Side-chain changes in a nanobody directed at a RelE/ParE family toxin

The target is a type II toxin-antitoxin system RelE/ParE family toxin from Dyadobacter, or possibly one domain of it: MARINWSEEARQDLDTIFLRLNSESLSYSKKWINDVFSKIELLEKFPNMGRTVPETRLTSIREILVGKYRVIYNVAKNNVIEIMAIRHSLRPLSEF

The starting binder is a nanobody of 121 residues, numbered sequentially rather than by an antibody scheme: EVQLLESGGGLVQPGGSLRLSCAASGFTFSSYEMSWVRQAPGKGPEWVSGIFPLGFIKYYADSVKGRFTISRDNSKNTLYLQMNSLRAEDTAVYYCAKIPRGSSDGDIDYRGQGTLVTVSS

The site is largely helical, with a hydrophobic patch that includes target L14, F18, I33 and F37 and polar residues such as target K30, N34 and E41. Initially, binder F52, F56, I57 and Y59 in CDR2 cover the patch. Binder E33 in CDR1 forms a salt bridge with target K30, while CDR3 pairs R101 with target E41 and makes backbone hydrogen bonds to target N34. All structures and effects on binding described here come from computation, not experiment. Each mutant is compared with the reference, the best design up to that point.

The first mutation is G to N at position 106, where the CDR3 glycine only grazes target K30. The modelled interface is plausibly more stable, and the mutant becomes the reference. Binder N106 now hydrogen-bonds to target K30, and neighbouring D105 gains a backbone hydrogen bond to the same lysine. The amide probably supplies an acceptor that glycine lacks and helps settle the loop.

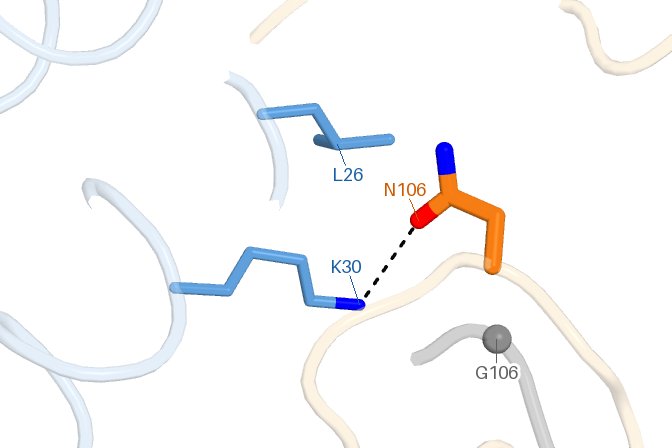
G to N at position 106 beside target L26 and K30, with the old residue in gray, the new side chain in orange and target residues in blue. Here and below, any dashes link polar atoms that lie close in one sampled model; the discussion ignores those that don't recur across predictions.

S to W at position 104 replaces a CDR3 serine that rests against target K31. This mutant is predicted to bind far less avidly than the reference and is discarded. It has no reliable bound arrangement from which to read contacts, but the indole may be too bulky for this spot against the helix.

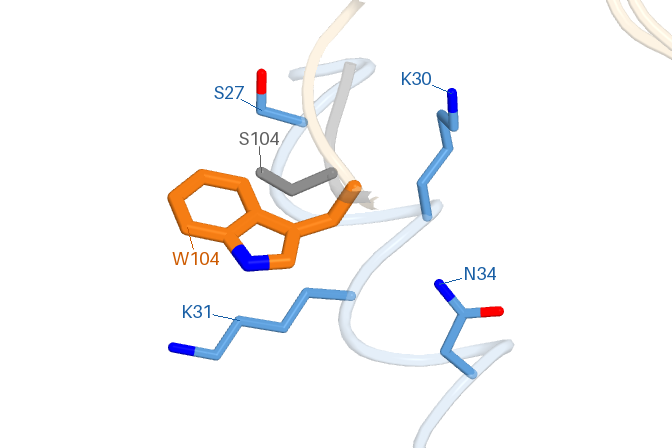
S to W at position 104, with target S27, K30, K31 and N34.

N to D at position 106 turns the amide that hydrogen-bonds to target K30 into a carboxylate. The computed complex is weaker, so asparagine stays. Although an acid might seem a natural partner for lysine, D106 makes no lasting target contact. Binder D105 and E33 already engage that lysine, and further negative charge may be unwelcome among them.

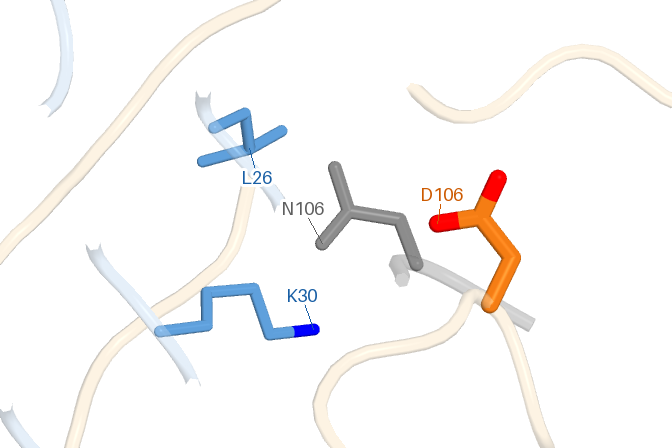
N to D at position 106, with target L26 and K30.

D to Q at position 105 alters the CDR3 residue that has a backbone hydrogen bond to target K30. The change sharply lowers predicted affinity and is not kept. The mutant cannot be placed on the target with confidence. A backbone contact does not itself explain this sensitivity, though the aspartate may support the loop's shape or complement the nearby lysine's charge.

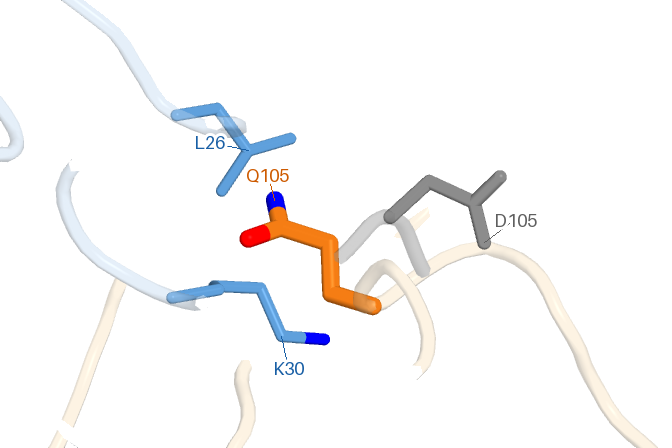
D to Q at position 105, laid onto the reference pose, with target L26 and K30.

E to K at position 33 reverses the charge of the CDR1 residue salt-bridged to target K30. The resulting interface is expected to be far less stable, and glutamate is retained. No dependable binding mode emerges, most likely because an attractive pair has become two positive charges facing each other.

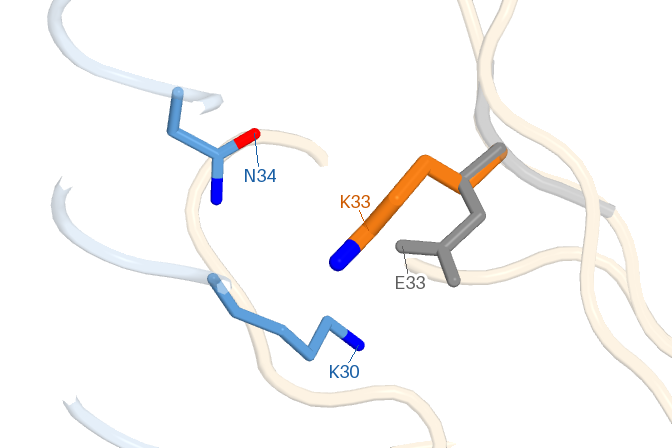
E to K at position 33, superimposed on the reference pose, with target K30 and N34.

Y to M at position 59 exchanges a CDR2 ring that lies against target F18 and L26 for a flexible chain. The mutant is predicted to bind much less avidly, leaving the reference unchanged. Its placement is uncertain. Methionine is hydrophobic, but it probably cannot reproduce the broad, rigid face that tyrosine offers target F18.

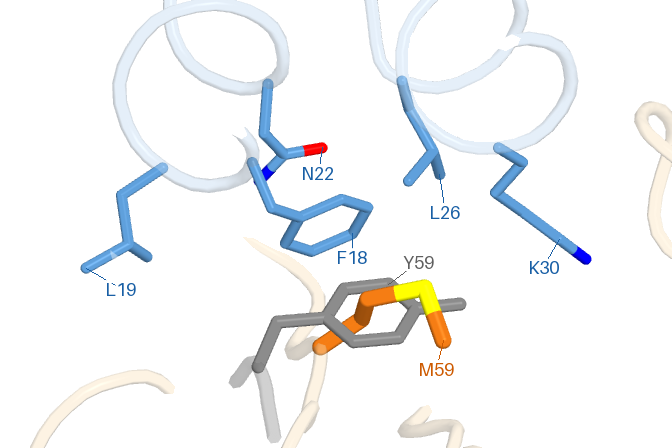
Y to M at position 59, with target F18, L19, N22, L26 and K30.

F to S at position 56 puts a small polar residue where a CDR2 phenyl ring meets target R11 and L14. With serine, the modelled complex is far weaker, and the mutant is dropped. No well-defined pose is found. Serine presumably leaves uncovered the leucine and the nonpolar stretch of the arginine side chain.

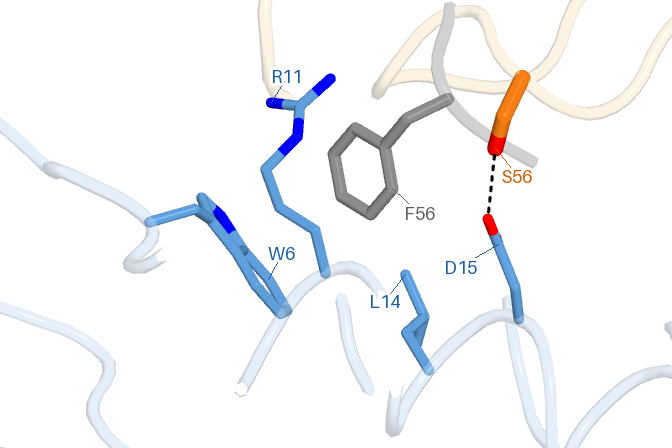
F to S at position 56, with target W6, R11, L14 and D15.

S to G at position 104 removes the side chain that touches target K31. This lowers predicted affinity, though less severely than tryptophan does, and serine remains. The bound geometry is again unresolved. Glycine may both give up a small contact and make CDR3 more mobile.

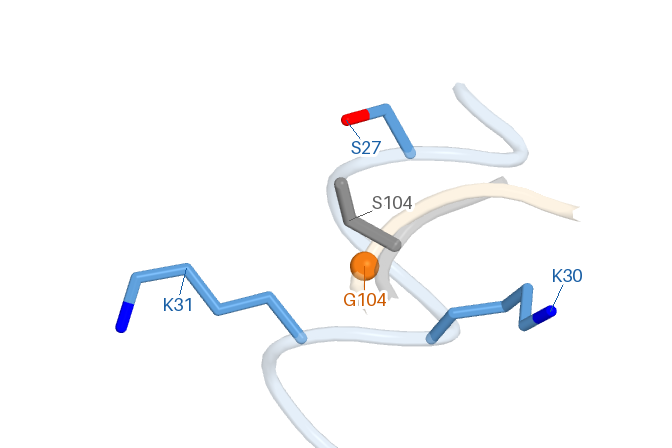
S to G at position 104, with target S27, K30 and K31.

Y to T at position 59 keeps a hydroxyl group but removes the ring contacting target F18 and L26. The computed interface is much less stable, so tyrosine is kept. The mutant finds no convincing position on the target. Together with the methionine result, this suggests that neither a hydroxyl nor hydrophobicity alone can replace the reach and shape of the ring.

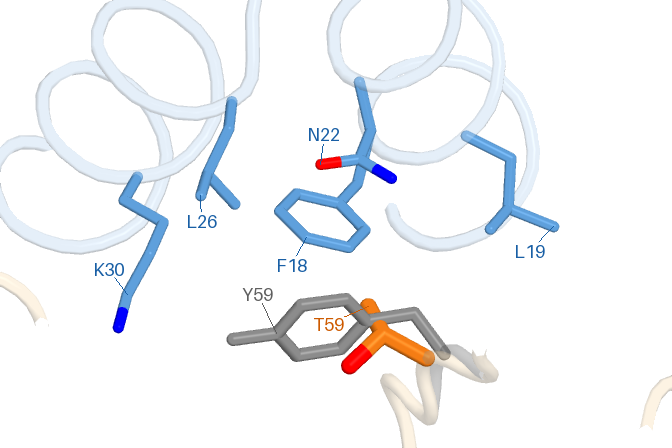
Y to T at position 59, laid onto the reference pose, with target F18, L19, N22, L26 and K30.

S to G at position 103 strips the side chain from a CDR3 residue with a backbone hydrogen bond to target N34. This mutant is expected to bind far less avidly than the reference and is set aside. Its contacts cannot be assigned reliably. Glycine can still form backbone hydrogen bonds, so the cost may lie in a looser loop.

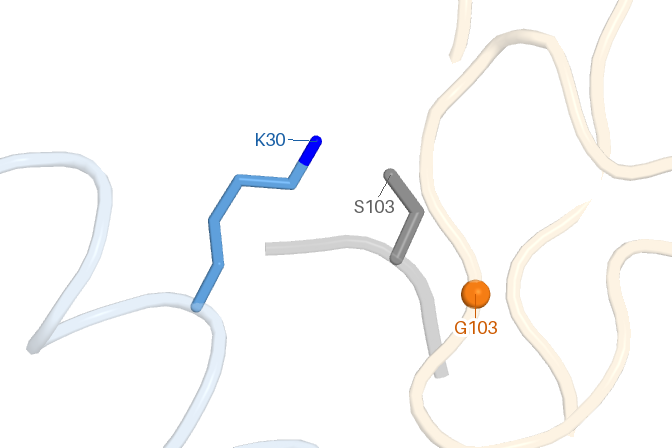
S to G at position 103, with target K30.

I to V at position 57 shortens, by one carbon, a CDR2 side chain lodged against target L14, D15 and F18. The modelled complex is tighter, and this mutant, which also carries N106, becomes the reference. Valine keeps those contacts and adds target I33, while binder S104 gains contact with target S27. The smaller branched residue may let the nanobody sit closer to the helices.

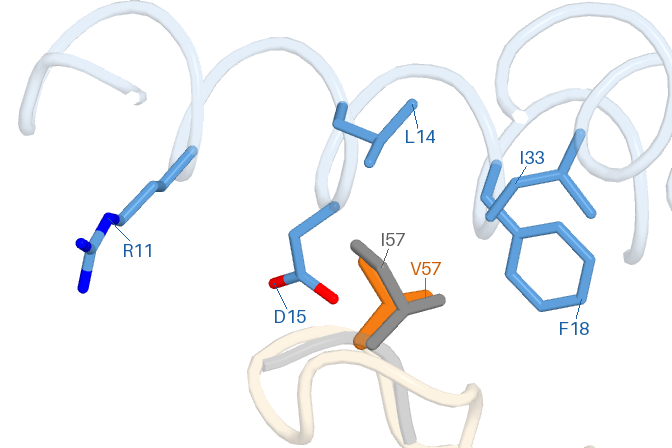
I to V at position 57, with target R11, L14, D15, F18 and I33.

L to V at position 54 trims a CDR2 residue that touches target W6 and F37. The mutation raises predicted affinity and joins N106 and V57 in the reference. Valine keeps only target F37, so its own contacts do not explain the gain. Binder F56 touches target W6 in the new reference, and a compact neighbour perhaps helps the loop fit.

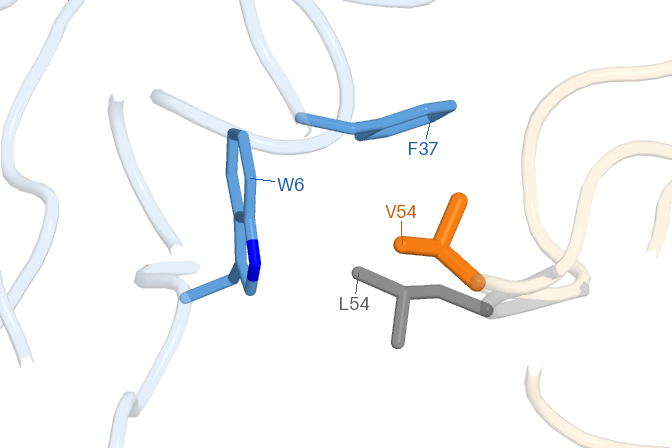
L to V at position 54, with target W6 and F37.

F to E at position 56 substitutes an acid for the ring now lying against target W6, R11 and L14. The interface is predicted to be far less stable, and phenylalanine stays. No trustworthy pose results. Glutamate could in principle pair with the arginine, but that possibility apparently does not repay the loss of nonpolar surface.

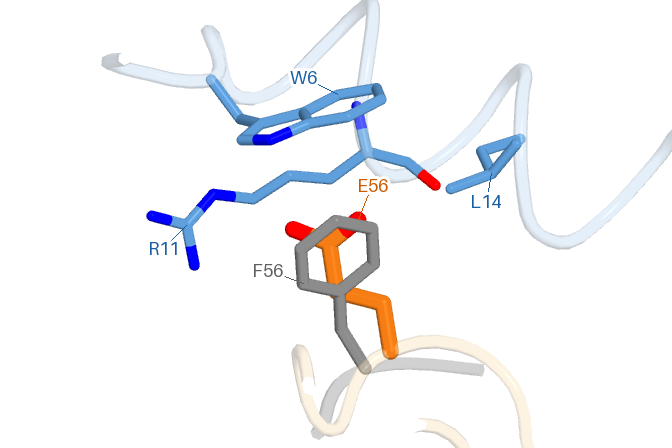
F to E at position 56, superimposed on the reference pose, with target W6, R11 and L14.

S to V at position 104 replaces a serine that, in the current reference, touches target S27. The mutant is expected to bind about as well as the reference, which keeps its serine. Valine contacts both target S27 and K31 without evident benefit. The position seems to accept a small side chain, polar or not, more readily than a very large one or none.

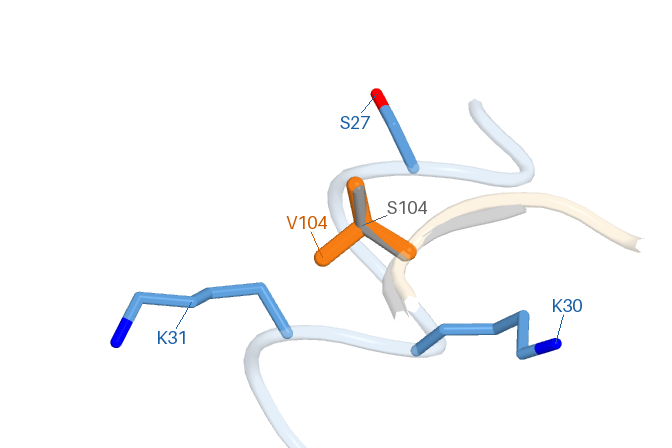
S to V at position 104, with target S27, K30 and K31.

V to L at position 57 lengthens the residue nestled among target L14, D15, F18 and I33. With leucine, the computed complex is far weaker, and valine is retained. Leucine touches the same residues, and binder G102 even gains a backbone hydrogen bond to target N34, so the contacts do not account for the loss. Valine and isoleucine both branch next to the backbone, and leucine's more distant branch may fit poorly.

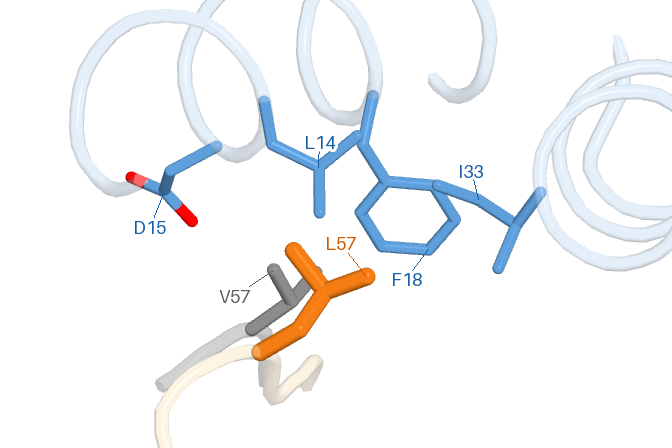
V to L at position 57, with target L14, D15, F18 and I33.

F to Q at position 56 places a neutral amide where the ring meets target W6, R11 and L14. This greatly lowers predicted affinity, and the reference stands. The binding mode is again uncertain. Since serine, glutamate and glutamine all fare badly, the likely common cause is loss of the large hydrophobic ring rather than any particular charge.

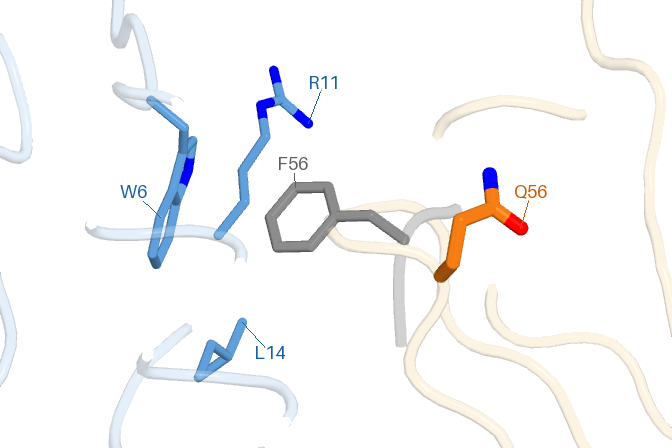
F to Q at position 56, with target W6, R11 and L14.

The best design combines L to V at position 54, I to V at position 57 and G to N at position 106. Its interface is modelled with confidence, and it is predicted to bind far better than the starting nanobody.

Its sequence is: EVQLLESGGGLVQPGGSLRLSCAASGFTFSSYEMSWVRQAPGKGPEWVSGIFPVGFVKYYADSVKGRFTISRDNSKNTLYLQMNSLRAEDTAVYYCAKIPRGSSDNDIDYRGQGTLVTVSS

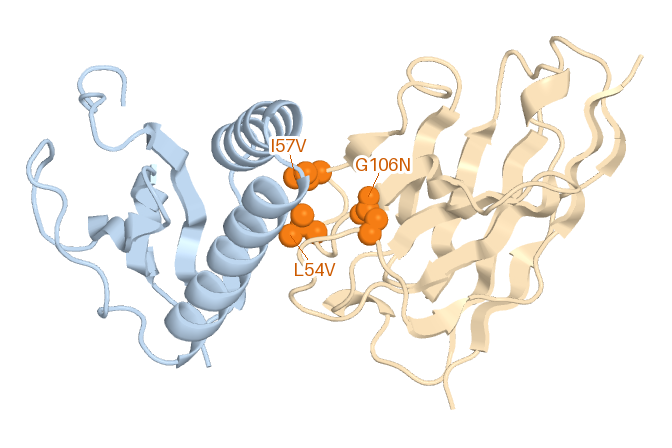
The whole final complex, with the target in pale blue, the binder in pale orange and the side chains that differ from the start as orange spheres.

Against this target, the predictions favor a closely fitted hydrophobic CDR2. Binder F56 covers target W6, R11 and L14, Y59 meets target F18, and both appear to need their aromatic rings. Binder F52 lies against target F18, I33 and F37, although no mutant tests it. Among these rings, compact valines are preferred: over leucine at position 54, and over both isoleucine and leucine at position 57.

On the polar side, the predictions favor surrounding target K30 with an acid at binder position 33, a backbone hydrogen bond from D105 and a neutral amide at position 106. Serine suits position 103, by target N34, and serine or valine suits position 104, while the untested binder R101 pairs with target E41. The changes to avoid are a positive charge at binder position 33, an added acid at 106, glutamine at 105, glycine at 103 or 104, tryptophan at 104, and loss of the ring at 56 or 59.